# Shaping a nanobody against a RelE/ParE family toxin

How can a binder grip a surface where hydrocarbon and negative charge lie side by side? Exposed leucines favor being covered, while the neighboring glutamates and aspartate are costly to strip of water unless they gain polar partners. This is the problem posed by a largely helical site on our target, a RelE/ParE family toxin from a type II toxin-antitoxin system of Actinomycetota.

Target sequence: MAELRLTRRAREDLEGLPVEIQEAVLDVLTEIEADPEALGKALVGALRGLWSARVGNYRVLYTVEDARGNQHVIVRAVRHRAVAYRRRRR

Starting nanobody (VHH): EVQLLESGGGEVQPGGSLRLSCAASGFSIILGVMSWYRQAPGKQREWVSYIAFGDKTDYAESVKGRFTISRDNAKNTLYLQMSSLRAEDTAVYYCAKRPSGSYRRRGGGGPDVWGQGTLVTVKP

The two are predicted to dock like this:
Amino acid sequence: MAELRLTRRAREDLEGLPVEIQEAVLDVLTEIEADPEALGKALVGALRGLWSARVGNYRVLYTVEDARGNQHVIVRAVRHRAVAYRRRRR
Amino acid sequence: EVQLLESGGGEVQPGGSLRLSCAASGFSIILGVMSWYRQAPGKQREWVSYIAFGDKTDYAESVKGRFTISRDNAKNTLYLQMSSLRAEDTAVYYCAKRPSGSYRRRGGGGPDVWGQGTLVTVKP
């Protein structure tokens, strides 16, 4: 069982979504908490270390840290697929 | 394993206050819909209150204005602050969790995980 947290950015992202999308994301987050690597895909290249799970046209971006059998999931952002992987201030 | 453990029950005089706690383990309460129920002797268990994401709450009419549900996500703990207690509030109070995925499943059943209950007695 992983411990799951949302960053302030991720919480704000989620709060700003249409309610039906918000509800779908919460259900996916529950599944990610139960098994962080089952639903999402590990990203590669410049985004290595980040995981992405699909919820319709949105992507849940999170990191997974595994230490001594305790996994920690930190949800970093919830973004529309069109902008999900853009980095700010490059 | 998901577990819920209530505490804070006891005896109180009419008009008094109590705060119930429910420690959750095995899941993060920020993700779920958490509820309080109560069951008086010889009666059916009845819904009292829920809290959902964004601190959206609702209450049974019989307790509205007197009870406040809240949670501390960092402590993974649900609370029920009870004020202006009456004899009819005497019951075993239960913390409960709706099933995983219940946001997407409209019209899903009631809770799938229950605590052991904590007794609240309001003396006449």

Every structure and outcome here is computed, not measured. Numbering runs sequentially along each chain, without an antibody scheme, and residues belong to the binder unless marked as the target's. Each trial mutates the baseline, the best design so far, and is compared with it.

## Trial 1

F53, in CDR2, rests against target L14, E15, Q22 and L26. Does F53->H improve predicted binding?

Prediction: No, it is a large regression, and the variant has no reliable pose. Histidine keeps a ring but is smaller and more polar, which probably makes it a poor cover for the target's leucines.

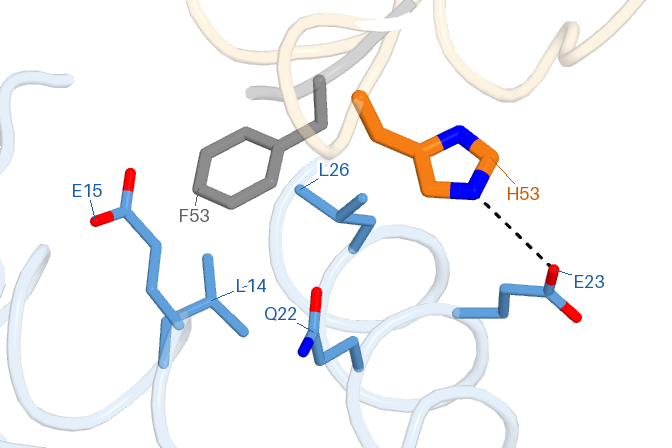
F53->H beside target L14, E15, Q22 and L26, with the old side chain gray, the new one orange and target residues blue. Each close-up shows one of several predicted models, with close polar atoms joined by dashes; some don't hold up in repeat predictions, and the text doesn't count them.

## Trial 2

A52, in CDR2, has no steady target contact, and G101, in CDR3, grazes target D27. Would A52->R with G101->P be expected to bind any differently?

Prediction: Yes, more strongly, and this becomes the baseline. P101 lies against target L26 and R52 brushes target Q22. F53 gains target R11, while Y103 loses its packing with target E23 and L26. Proline's ring may add useful nonpolar contact, but neither mutation can be credited separately.

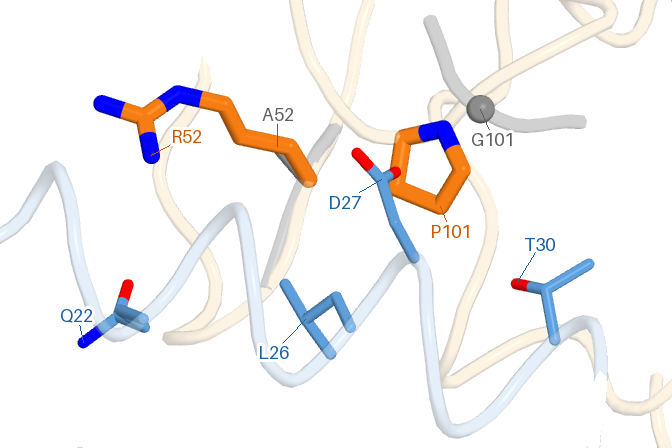
G101->P and A52->R near target Q22, L26 and D27, with the old binder laid onto the new pose.

## Trial 3

L31, in CDR1, nestles against target L4 and L29. If the baseline acquires L31->T, which way does modelled binding move?

Prediction: Sharply downward, with no dependable placement on the target. Threonine is shorter and likely brings a hydroxyl to a patch that prefers hydrocarbon.

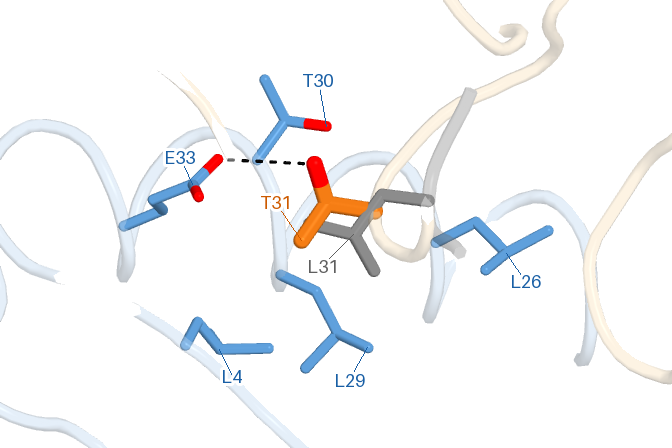
L31->T among target L4, L26, L29 and E33.

## Trial 4

F27, in CDR1, lightly touches target M1 and E33. Does F27->K weaken or strengthen the computed association?

Prediction: It weakens it. K27 does settle against target E33, a seemingly suitable partner, so the contacts do not explain the loss. The phenylalanine may help support the shape of CDR1.

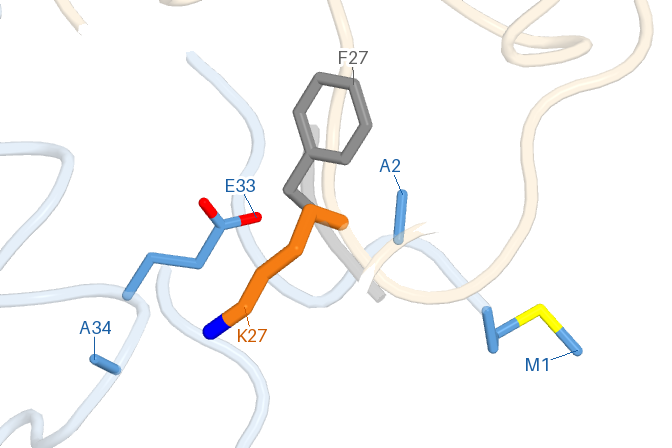
F27->K near target M1, A2, E33 and A34.

## Trial 5

S28, in CDR1, hydrogen-bonds to the backbone of target L4, and to target E33 through both its side chain and its backbone. Does the S28->W variant gain or lose predicted affinity?

Prediction: It loses a great deal, and no convincing complex forms in the model. Tryptophan removes the hydroxyl and is probably too bulky to sit so near the target's backbone.

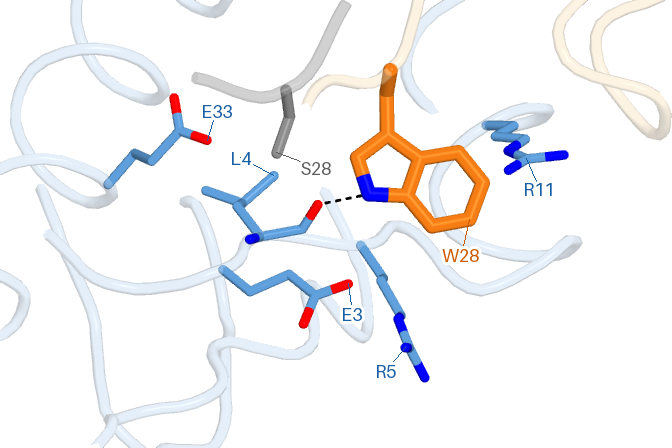
S28->W beside target E3, L4, R5 and E33.

## Trial 6

In CDR3, P101 contacts target L26, while R104 and R105 have no steady partners. Do P101->E, R104->L and R105->N together improve modelled binding?

Prediction: No, they make it much worse and leave the pose uncertain. Adding a carboxylate while removing two positive charges plausibly works against an acidic target helix, though the individual effects cannot be separated.

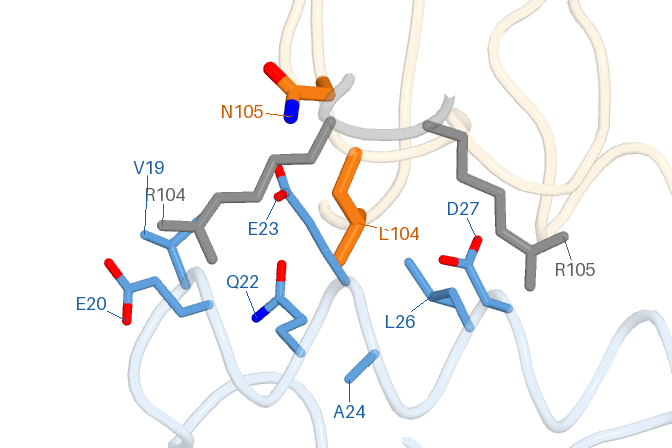
R104->L and R105->N near target E20, E23 and D27, with the variant laid onto the earlier design's pose.

## Trial 7

L31 meets target L4 and L29, whereas R104 and R105 make no lasting contact. Would L31->V, R104->H and R105->Y change predicted binding?

Prediction: Yes, it becomes weaker. V31 keeps target L29 and picks up target L26 but loses target L4. P101 adds target T30, and H104 and Y105 remain unengaged. The shorter reach of valine, the lost positive charge, or both could be responsible.

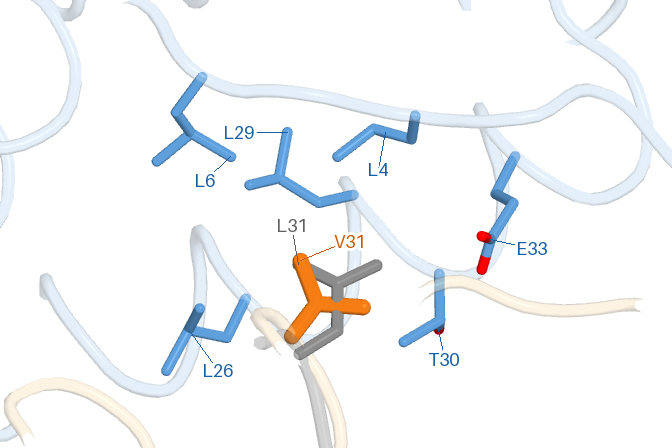
L31->V among target L4, L26, L29 and T30.

## Trial 8

S28 bonds to target L4 and E33, and G54, in CDR2, just reaches target E15. With S28->H and G54->R, where does computed binding go?

Prediction: Far downward, without a trustworthy pose. Histidine may crowd position 28 as tryptophan seems to, although replacing a flexible glycine could also disturb CDR2.

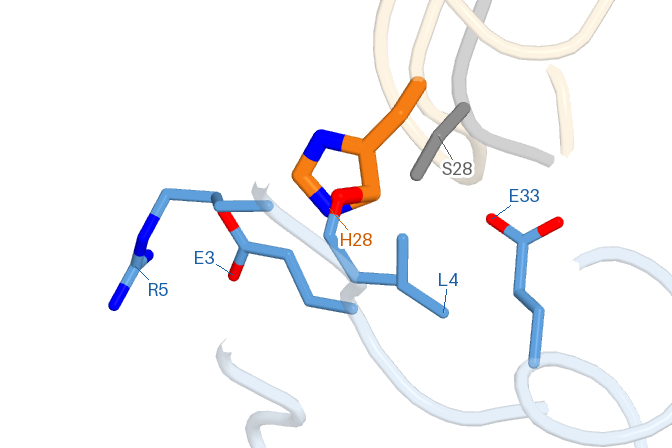
S28->H beside target E3, L4, R5 and E33.

## Trial 9

P101 leans on target L26, and R105 has no regular partner. Do P101->S and R105->P weaken or strengthen the modelled association?

Prediction: Neither, so the baseline stays. S101 sits against target E23 and L26, and hydrogen-bonds to target D27 and the backbone of target E23. P105 has no steady contact, Y103 gains target V19, and S28 loses its bond to target L4. The new hydrogen bonds may merely repay that loss and the cost of displacing water.

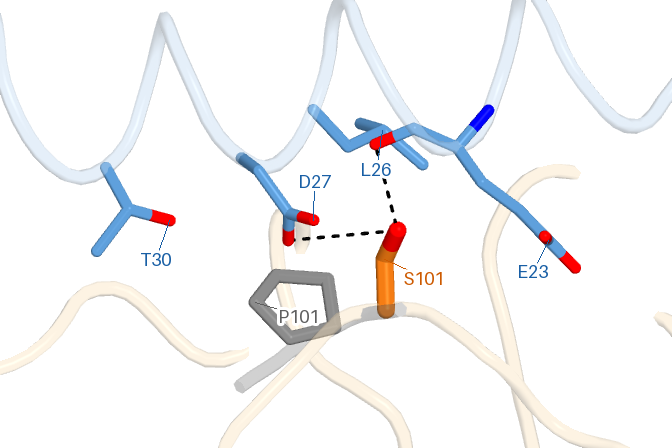
P101->S beside target E23, L26, D27 and T30.

## Trial 10

F27 skims target M1 and E33, S28 bonds to target L4 and E33, and R52 brushes target Q22. Does a variant with F27->Y, S28->I and R52->L gain or lose expected affinity?

Prediction: It loses heavily and cannot be placed with confidence. Isoleucine is a reasonable suspect, being larger than serine and lacking its hydroxyl, but the other mutations may contribute.

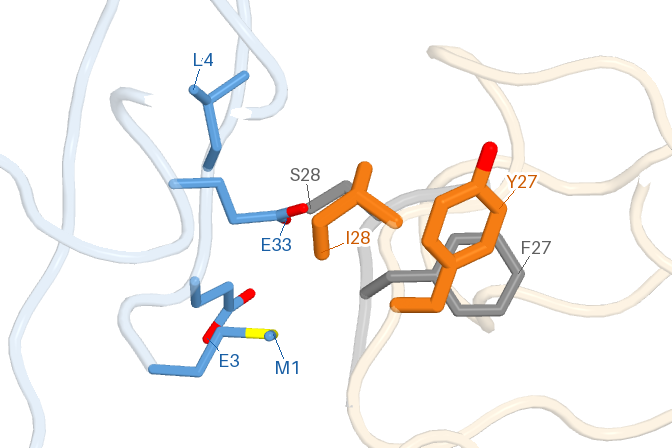
S28->I and F27->Y near target M1, L4 and E33, with the variant laid onto the earlier design's pose.

## Trial 11

F53 now covers target R11, L14, E15 and L26. Is F53->R an improvement in predicted binding?

Prediction: No, it is a severe regression with no settled pose. Arginine could in principle pair with target E15, but this result and the histidine result both suggest that the patch favors a nonpolar ring.

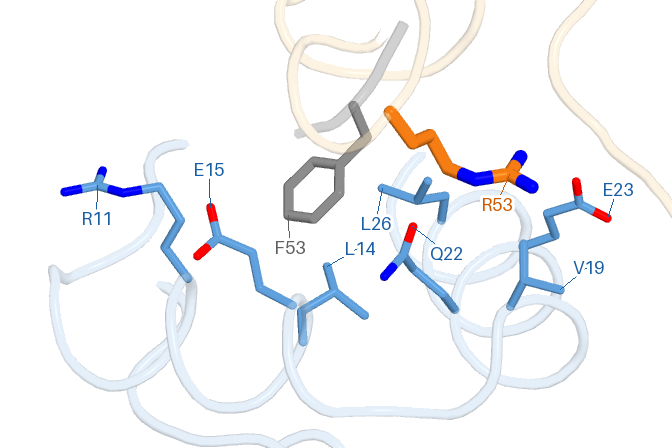
F53->R near target R11, L14, E15 and L26, with the variant laid onto the earlier design's pose.

## Trial 12

F27 grazes target M1 and E33, S28 bonds to target L4 and E33, and P101 meets target L26. Would F27->N, S28->I and P101->Y alter computed binding?

Prediction: Yes, it becomes much weaker, and the arrangement of the complex is unclear. S28->I is shared with trial 10, which again suggests crowding there, though losing the ring at 27 or adding bulk at 101 could also matter.

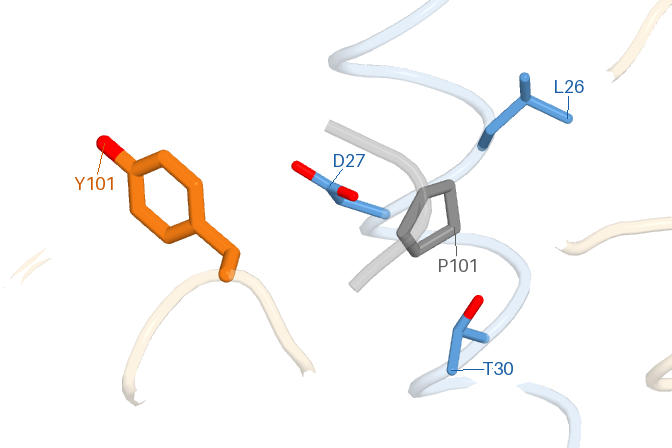
P101->Y near target L26, D27 and T30, with the variant laid onto the earlier design's pose.

## Trial 13

The hydroxyl of S28 links target E33 and the backbone of target L4. If the baseline takes on S28->T, which way does predicted binding move?

Prediction: Probably nowhere, and serine stays. T28 keeps the side-chain and backbone bonds to target E33, although the bond to target L4 disappears and I30 stops packing against target L6. A small side chain with a hydroxyl appears to be enough.

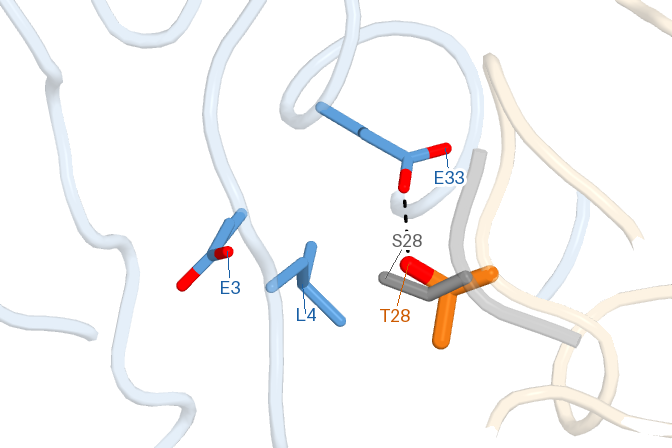
S28->T beside target E3, L4 and E33.

## Trial 14

G26, in CDR1, has a glancing contact with target M1, as Y103, in CDR3, does with target E23. S28 bonds to target L4 and E33. Do G26->V, S28->L and Y103->H weaken or strengthen the expected association?

Prediction: They weaken it greatly, leaving no credible pose. No mutation is isolated, but the result fits the idea that position 28 has little room for anything beyond threonine.

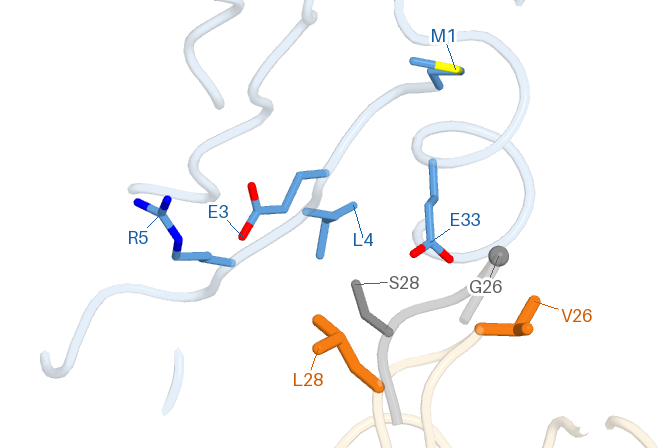
S28->L and G26->V near target M1, E3, L4 and E33.

## Trial 15

G32, in CDR1, has no steady contact. In CDR3, P101 rests on target L26, and the backbone of S102 bonds to target D27. With G32->H, P101->G and S102->R, does the binder gain or lose modelled affinity?

Prediction: It gains, and all three mutations enter the baseline. The backbone of G101 now bonds to target D27, and that of R102 to target E31. R104 forms a salt bridge with target D27, while L31 packs against target T30 and H32 grazes it. CDR3 may fit the acidic helix better this way, but the credit belongs to the combination.

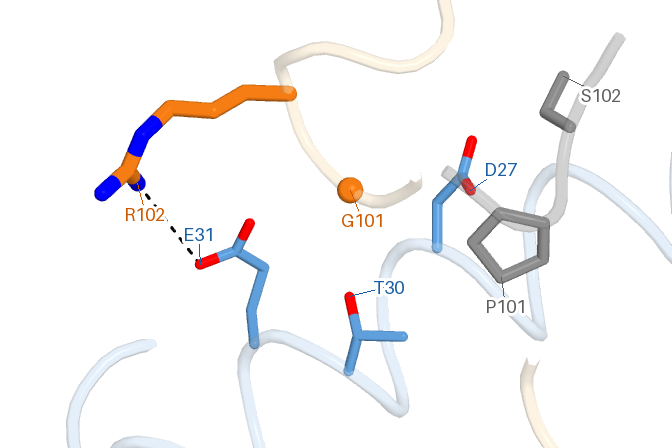
P101->G and S102->R near target D27, T30 and E31, with the old binder laid onto the new pose.

## Trial 16

L31 now contacts target L4, L29 and T30. Does L31->I improve predicted binding?

Prediction: No, it is neither better nor worse, and leucine stays. I31 keeps those partners and adds target L26 and E33. H32 gains a hydrogen bond to target E33 and F53 reaches target Q22, but S28 loses its side-chain bond to target E33 and I30 loses target L6. Isoleucine's matching size and hydrophobicity probably let it do the same job.

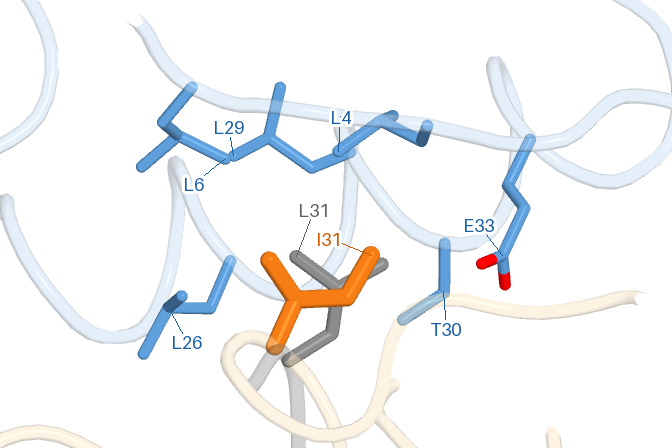
L31->I among target L4, L26, L29, T30 and E33.

## Trial 17

L31 sits where target L4, on a strand, meets the helix carrying target L29 and T30. Would the L31->Y variant be expected to bind any differently?

Prediction: Yes, far more weakly, with no well-defined pose. A long, rigid ring ending in a hydroxyl probably overfills a space that suits leucine and isoleucine.

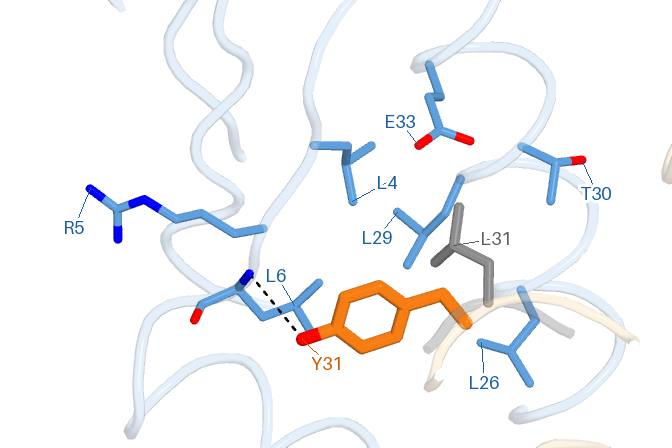
L31->Y among target L4, L6, L29 and T30.

## Trial 18

H32 makes only faint contact with target T30. If the baseline acquires H32->S, in which direction does computed binding move?

Prediction: Upward, most likely, and the variant becomes the baseline. S32 has no steady target contact itself, but S100, in CDR3, now packs against and hydrogen-bonds to target T30, and L31 gains target E33. The benefit seems indirect, with the smaller side chain perhaps letting its neighbors approach the helix.

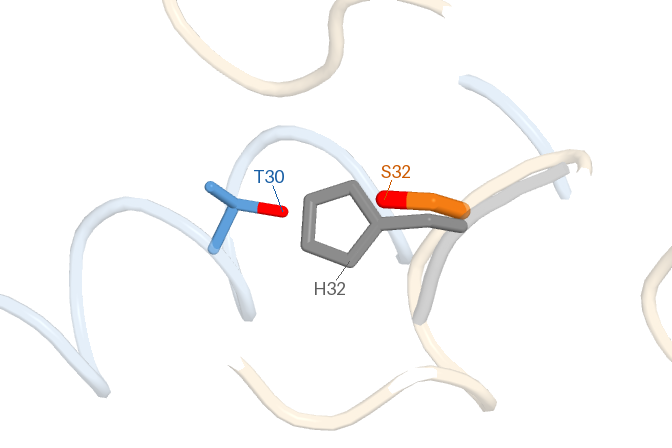
H32->S near target T30.

## Trial 19

G101 hydrogen-bonds to target D27 through its backbone. Does G101->A weaken or strengthen the predicted association?

Prediction: It weakens it greatly. A101 keeps that bond, but the backbone of R102 switches from target E31 to target D27, and S100 loses its hold on target T30. Proline and serine are tolerated at 101 in earlier designs, so the preference for glycine probably belongs to this particular loop arrangement, which may lack room for a methyl group or need glycine's backbone freedom.

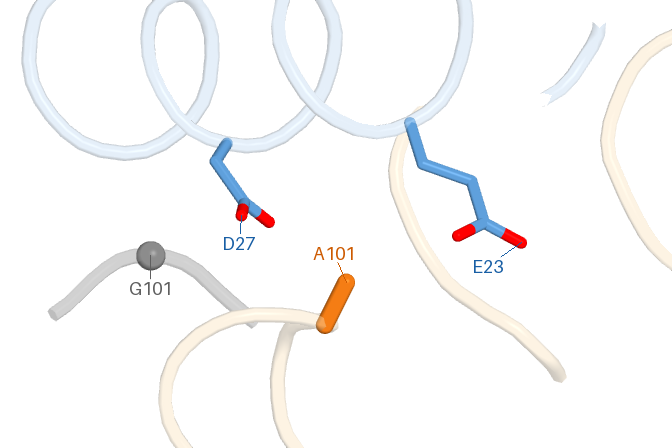
G101->A near target E23 and D27, with the old binder laid onto the new pose.

## The resulting design

The best design is that of trial 18. It differs from the start by G32->S, A52->R and S102->R and is predicted to bind far better, with moderate confidence in the modelled interface.

Final sequence: EVQLLESGGGEVQPGGSLRLSCAASGFSIILSVMSWYRQAPGKQREWVSYIRFGDKTDYAESVKGRFTISRDNAKNTLYLQMSSLRAEDTAVYYCAKRPSGRYRRRGGGGPDVWGQGTLVTVKP

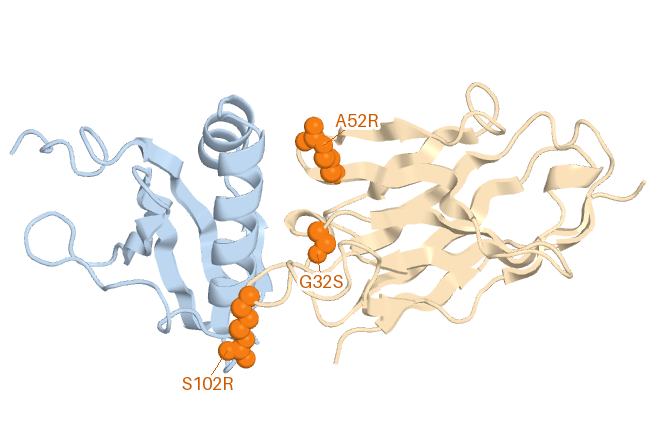
The whole final complex, with the target pale blue, the binder pale orange and the side chains that differ from the start as orange spheres.

## What this target wants from a binder

The predictions favor nonpolar anchors at positions 31 and 53. At 31, leucine or isoleucine suits the patch around target L4 and L29, whereas threonine and tyrosine fare badly. At 53, phenylalanine covers target L6, R11, L14, E15 and L26, and neither histidine nor arginine can stand in. I30 adds packing against target L6.

At 28, the predictions favor serine or threonine, small residues able to hydrogen-bond to target E33. Every variant with something larger there does much worse, although only tryptophan is tested alone. Nearby, phenylalanine is preferred to lysine at 27, and serine to histidine at 32.

Along the acidic helix, the favored CDR3 uses both side chains and backbone. S100 bonds to target T30, the backbones of G101 and R102 bond to target D27 and E31, and R104 forms salt bridges with target E23 and D27. In this arrangement the predictions argue against even alanine at 101. More tentatively, since the evidence comes from combined mutations, they also argue against stripping positive charge from the loop.